# Fitting a nanobody to a pentacotripeptide-repeat region

The starting design is a 125-residue nanobody set against the helical pentacotripeptide-repeat region of a PRORP domain-containing protein from Amborella trichopoda.

Target: MTQEAKQVINEMLENELKPDYYIYSSLIDRLVRVEELEEAFSVKDKMVTTSIQPSAITYNMLIHGVCKKGMVKDADKLLDEMVRMGYTPDSMAYTSVIEGHCKNQNLAEAFDLLAKMKQRKVKPYVCGNL

Starting nanobody: QVQLVESGGGVVQPGRSLRLSCAASGSILYISVSGWYRQAPGKQRELVASIRSYGGSTNYADSVKGRFTISRDNSKNTMYLQMNSLKPEDTAVYYCYAKIYEVLPDRDLRLETYWGQGTQVTVSS

Co-folded model of the target and the binder:
């Protein structure tokens, strides 16, 4: 094998190891699954510092994770950030946050979010215990 | 391959200060936890300080609280240990360590603990 061929092979391996959206998204998904949510937020921040933009999928994974742990204030912040980034939250994202507020007895916040869904013409998912 | 390289050790008088650095290089996706251990002659390696990436949460050995400060620069994958009011009992080899998510061939992820080679700190008159 020539030196030029070895150099090409090394460059291919280095490119294979470069971080991208998919590998960061995989790490965030893993951290959410094991409920290491604050570390998942730190990885999202790392994505931005490496000029890799979080996507609607990134926000949905984080919203689901924080709602599952009852971290409703973090869920509100993520939903607002998602909108500020130009993404339209879908019914699943709104429903997860609304259910989080209902479980925490934050009924006023839940109704405010339901009103926002109606204003944005997203079909509501009824808070099942209300 | 991930490598950790320490620097900043040396010989100083009691009461003086030193700043240790640890630079990480290689296929690093994310550094989860990093910190310093030390080993004095005839003793077991002991934790000195650690820092998590999220929230900057730190942990210090009781013997160094108030004197040592750990910090990190994420843009350079470098962490620091500021050691003030040094005492003879701080004499040891200081090892940096980090728990690092790395990208492997075929785009797999691995969390591994890496260690530096160590840097000597000697506090004596």
């Amino acid at each position: 094998m020539t030196q030029e061929a070895k150099q090409v092979i090394n460059e291919m391996l280095e490119n294979e190891l470069k971080p991208d959206y998919y590998i960061y998204s995989s790490l965030i998904d893993r951290l959410v699954r094991v409920e290491e949510l604050e570390e998942a937020f730190s990885v999202k921040d790392k994505m931005v510092t490496t000029s890799i933009q979080p996507s609607a999928i990134t926000y949905n994974m984080l919203i689901h994770g924080v709602c599952k742990k009852g971290m409703v204030k973090d869920a509100d912040k993520l939903l607002d950030e998602m909108v500020r980034m130009g993404y339209t939250p879908d019914s699943m994202a709104y429903t997860s946050v609304i259910e989080g507020h209902c479980k925490n007895q934050n009924l006023a916040e839940a109704f405010d979010l339901l009103a926002k869904m109606k204003q944005r013409k997203v079909k509501p998912y009824v808070c099942g215990n209300l | 391959q991930v490598q950790l390289v320490e620097s900043g050790g040396g010989v100083v008088q009691p009461g003086r200060s030193l700043r240790l650095s640890c630079a990480a290089s290689g296929s690093i996706l994310y550094i989860s936890v990093s910190g310093w251990y030390r080993q004095a002659p005839g003793k077991q390696r002991e934790l000195v300080a650690s820092i998590r990436s999220y929230g900057g949460s730190t942990n210090y050995a009781d013997s160094v609280k108030g004197r040592f400060t750990i910090s990190r620069d994420n843009s350079k994958n470098t962490m620091y240990l500021q050691m003030n009011s040094l005492k003879p009992e701080d004499t040891a080899v200081y090892y940096c360590y980090a728990k690092i998510y790395e990208v492997l061939p075929d785009r797999d992820l691995r969390l591994e603990t890496y260690w530096g080679q160590g840097t000597q700190v000697t506090v004596s008159s």

Numbering runs sequentially along each chain, without antibody conventions. In the binder's CDR1, L29 lies against target P19, I23, Y24 and L27, while Y30 and S32 hydrogen-bond to target S42 and E39 respectively. Y54 of CDR2 rests on target E38 and E39. CDR3 spreads from target E16 to R30.

The structures are computed, so every effect on binding is a prediction, not a measurement. Each candidate is compared with the parent sequence, the best design up to that point.

## Y to F at position 30

Grafting Y to F at position 30 onto the parent sequence loosens its predicted grip. The ring still meets target E39, S42 and V43, but loses L27, K46 and the hydrogen bond to S42. Neighboring binder L29 also gives up its backbone bond to target Y24, suggesting that CDR1 sits less snugly in this parent.

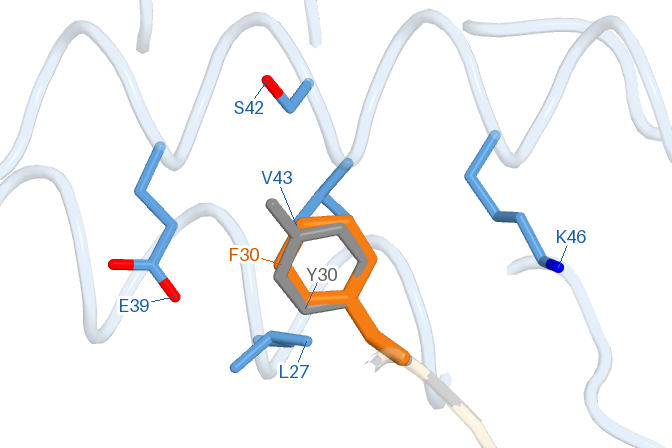
Y to F at position 30 near target L27, E39, S42, V43 and K46, with the old side chain gray, the new one orange and target residues blue. Dashes in these pictures mark polar contacts in a single prediction; the text follows the consensus of the predictions, so the two can differ.

## Y to D at position 30

For Y to D at position 30, the predicted verdict is strongly unfavorable, and the binder finds no reliable placement. Aspartate probably fails to fill the ring's space while bringing a negative charge close to target E39.

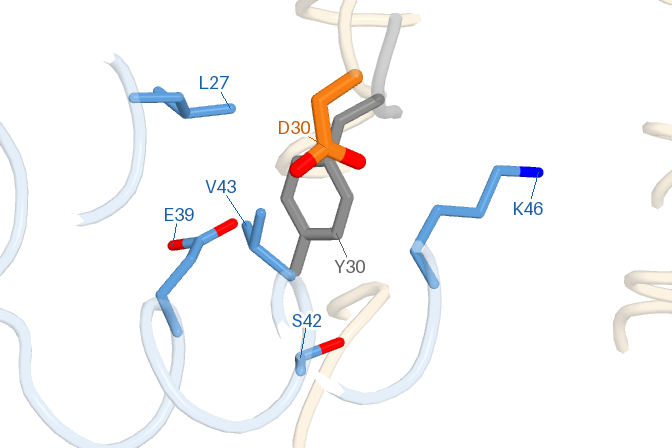
Y to D at position 30, overlaid on the parent's pose beside target L27, E39, S42, V43 and K46.

## V to N at position 33, V to I at 103, R to G at 107

With V to N at position 33, V to I at 103 and R to G at 107, predicted affinity falls sharply and the pose becomes uncertain. In the parent, V33 has no stable contact and V103 touches target L17 and I23. R107 pairs with target D20 and hydrogen-bonds to the backbone of E16 and K18. Glycine cannot replace that side chain, making it a plausible but unisolated cause.

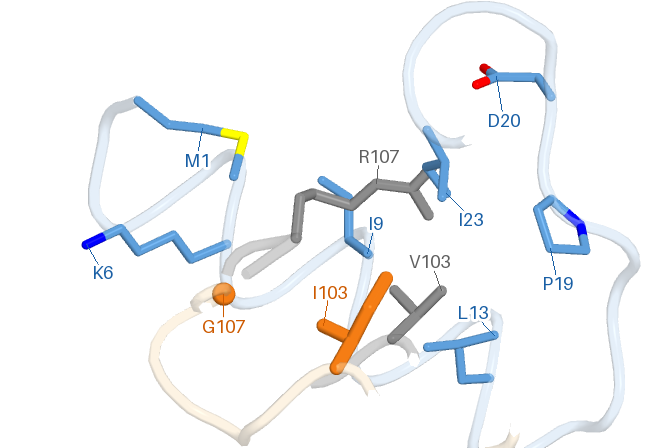
R to G at position 107 and V to I at 103, with target M1, K6, I9, L13, P19, D20 and I23.

## R to Y at position 52, Y to F at 101

Swapping in R to Y at position 52 and Y to F at 101 leaves a much weaker predicted binder with no settled pose. R52 has no consistent contact in the parent, and Y101 leans on target L27, as phenylalanine presumably could. These contacts do not explain the loss.

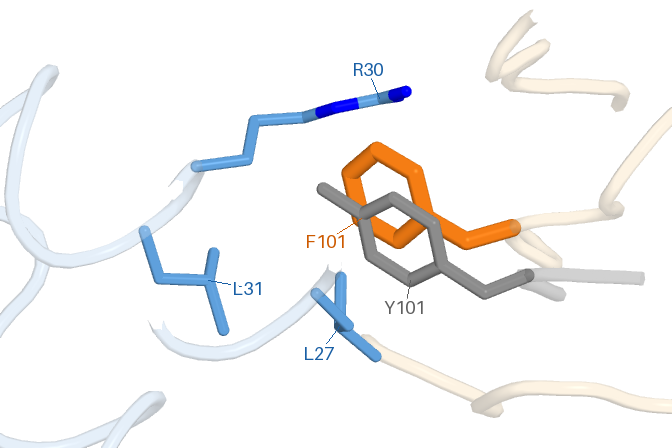
Y to F at position 101, overlaid on the parent's pose near target L27, R30 and L31.

## S to L at position 53, D to H at 106

Adding S to L at position 53 and D to H at 106 greatly loosens the modeled grip, leaving the docking uncertain. The original residues only graze target S42 and E16 respectively. Larger side chains may crowd these margins, though neither is tested alone.

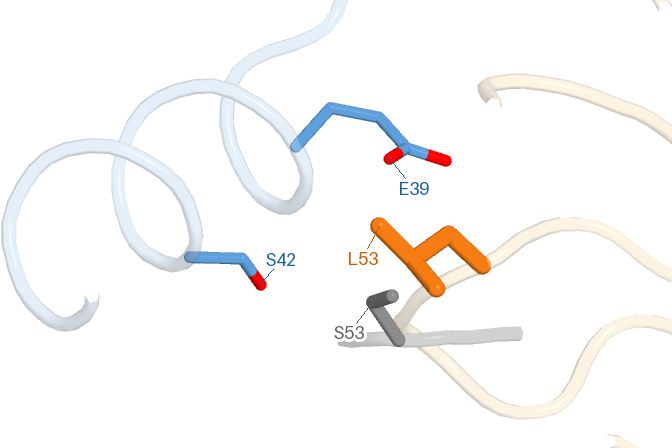
S to L at position 53 beside target E39 and S42.

## L to F at position 29, V to A at 33, R to G at 107

For L to F at position 29, V to A at 33 and R to G at 107, the computed verdict is strongly unfavorable, with no dependable pose. V33 has no regular contact to lose, but phenylalanine may overfill the hydrophobic patch under L29, and glycine removes the link to target D20. Either could be responsible.

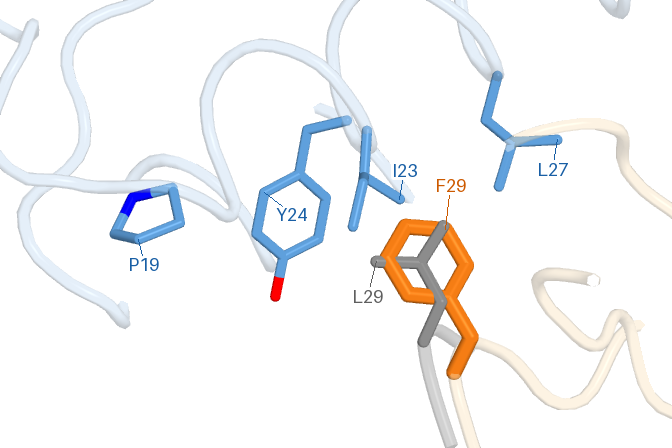
L to F at position 29 among target P19, I23, Y24 and L27.

## Y to F at position 54

With Y to F at position 54, predicted affinity falls and the pose is no longer trustworthy. The tyrosine lies against target E38 and E39 without a steady hydrogen bond, so the contacts leave the cost of removing its hydroxyl unexplained.

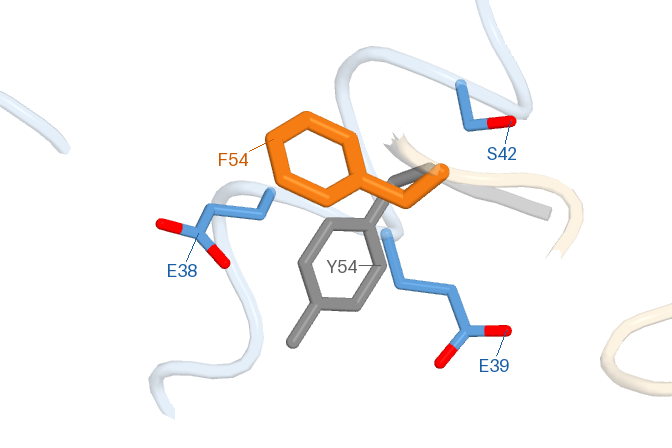
Y to F at position 54 near target E38, E39 and S42.

## D to G at position 106

Swapping in D to G at position 106 gives a stronger predicted binder, which becomes the parent sequence. Aspartate only brushes target E16, whereas glycine makes a backbone hydrogen bond to it. Removing a like charge and freeing the CDR3 backbone may both help here.

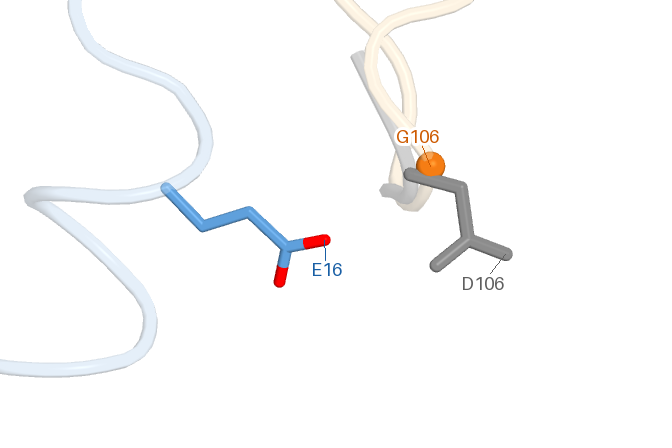
D to G at position 106 beside target E16.

## L to Y at position 104, L to V at 109, L to D at 111

Grafting on L to Y at position 104, L to V at 109 and L to D at 111 greatly weakens the predicted grip, and no convincing pose remains. Of these leucines, L109 is most involved, covering target I23, L27 and R30; L104 skims L17, and L111 has no steady contact. Lost packing or a reshaped CDR3 could be responsible.

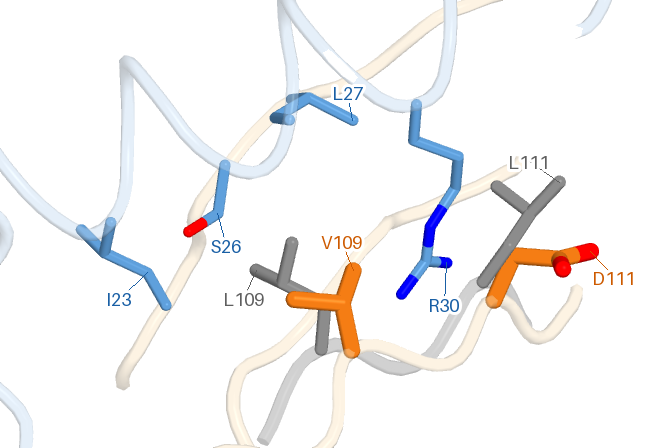
L to V at position 109 and L to D at 111, overlaid on the parent's pose near target I23, S26, L27 and R30.

## S to H at position 53, R to F at 107

For S to H at position 53 and R to F at 107, the predicted verdict is strongly unfavorable, and the binder cannot be placed with confidence. Phenylalanine offers neither arginine's charge for target D20 nor its hydrogen-bond donors. Histidine also adds bulk beside target S42, so the blame cannot be assigned.

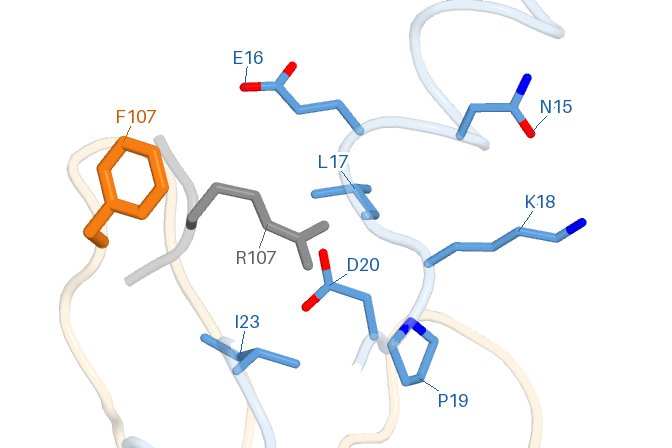
R to F at position 107, overlaid on the parent's pose near target N15 through D20 and I23.

## G to H at position 55

With G to H at position 55, predicted affinity holds about steady, and the parent sequence stays. Neither residue makes a lasting target contact, so this CDR2 position appears to have room for a ring.

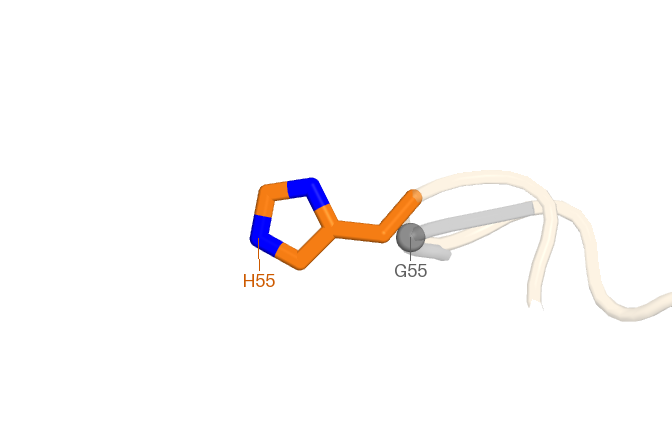
G to H at position 55, with no target residue close enough to draw.

## S to A at position 53, Y to I at 54

Swapping in S to A at position 53 and Y to I at 54 leaves an about equally good predicted binder, and is not carried forward. Alanine grazes target S42 as serine does, isoleucine still rests on E38 and E39, and binder L29 gains a backbone bond to target K46. In this setting, position 54 apparently needs neither ring nor hydroxyl.

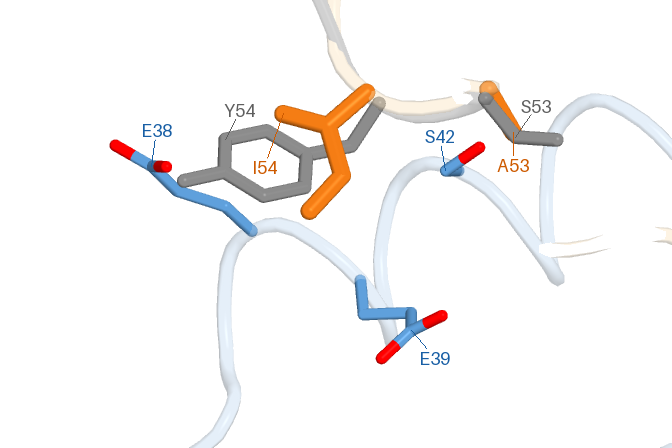
Y to I at position 54 and S to A at 53 near target E38, E39 and S42.

## G to H at position 55, S to I at 57

Grafting on G to H at position 55 and S to I at 57 improves the predicted grip, and this candidate becomes the parent sequence. Neither position steadily touches the target, before or after. Binder R52 gains a salt bridge to target E38, while binder N77 loses its bond to target K46. Since histidine alone is neutral, isoleucine or the pairing seems responsible, perhaps by repositioning CDR2.

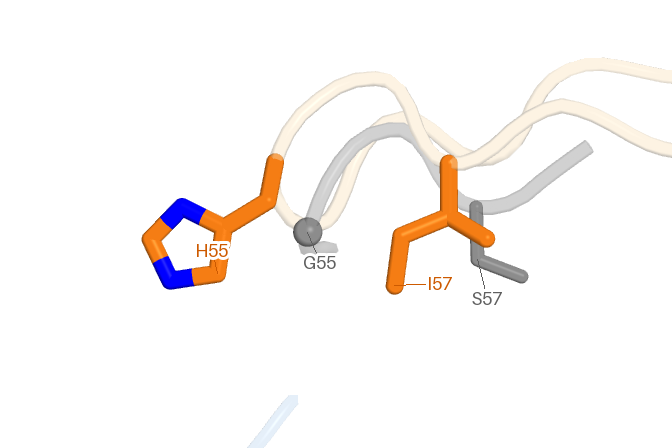
G to H at position 55 and S to I at 57, with no target residue close enough to draw.

## G to D at position 106, L to P at 109, E to G at 112

For G to D at position 106, L to P at 109 and E to G at 112, the predicted verdict is favorable, and all are carried forward. The restored aspartate gives up the bond to target E16, and position 112 remains without steady contact. Proline loses leucine's packing against target R30 but keeps the backbone bond to it and still covers I23 and L27. Over in CDR2, Y54 gains target F41, M71 and a backbone bond to S42. A reshaped CDR3 may reseat the binder, but no single mutation can take the credit.

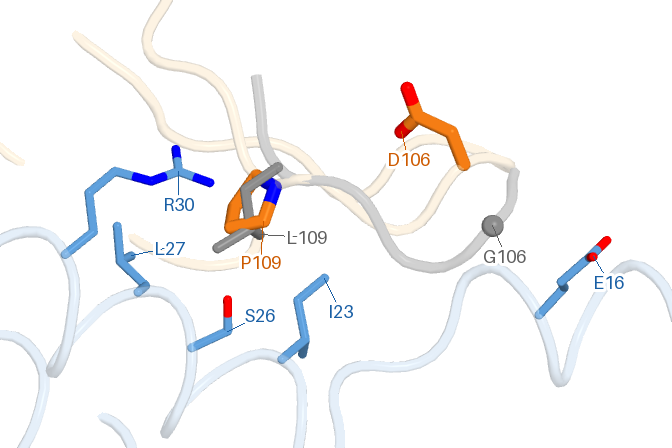
L to P at position 109 and G to D at 106 near target E16, I23, S26, L27 and R30.

## Y to F at position 30 in the updated parent

With Y to F at position 30 introduced here, predicted affinity holds about steady, and the parent sequence is retained. Phenylalanine loses the hydrogen bonds to target E39 and S42 but still packs against both, and against V43 and K46. Binder R52 loses its salt bridge to target E39, and Y54 its packing on S42. The hydroxyl's value seems to depend on context, perhaps because the surrounding interface now compensates.

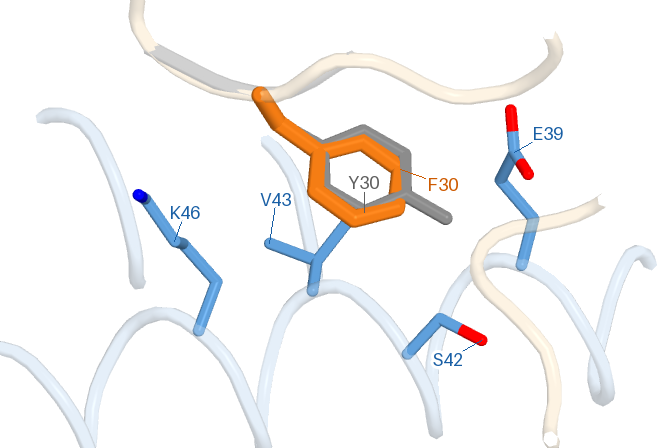
Y to F at position 30 beside target E39, S42, V43 and K46.

## The resulting design and what the target favors

The best design overall is: QVQLVESGGGVVQPGRSLRLSCAASGSILYISVSGWYRQAPGKQRELVASIRSYHGITNYADSVKGRFTISRDNSKNTMYLQMNSLKPEDTAVYYCYAKIYEVLPDRDPRLGTYWGQGTQVTVSS

It differs from the start by G to H at position 55, S to I at 57, L to P at 109 and E to G at 112. Its predicted binding is far better, though confidence in the interface is only moderate.

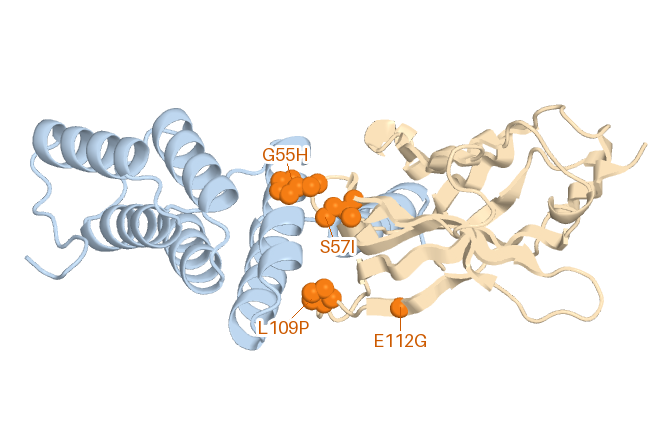
The final complex, target pale blue and binder pale orange, with side chains that differ from the start as orange spheres.

The predictions favor nonpolar cover for target L17, I23 and L27, supplied by binder L29, Y101, V103, P105 and P109. They favor an aromatic ring at binder position 30, with tyrosine the safer choice, and S32 as a hydrogen-bond partner for target E39. In CDR2, Y54 and H55 rest on target F41 and bond to D74, with I57 possibly helping indirectly. Complementary charges complete the interface: binder R52 with target E38 and E39, R107 with D20, and D108 with R30.

The predictions argue against aspartate at binder position 30 and, in the starting context, phenylalanine at 54. They also suggest keeping position 53 small and preserving R107, although that evidence comes only from combined mutations.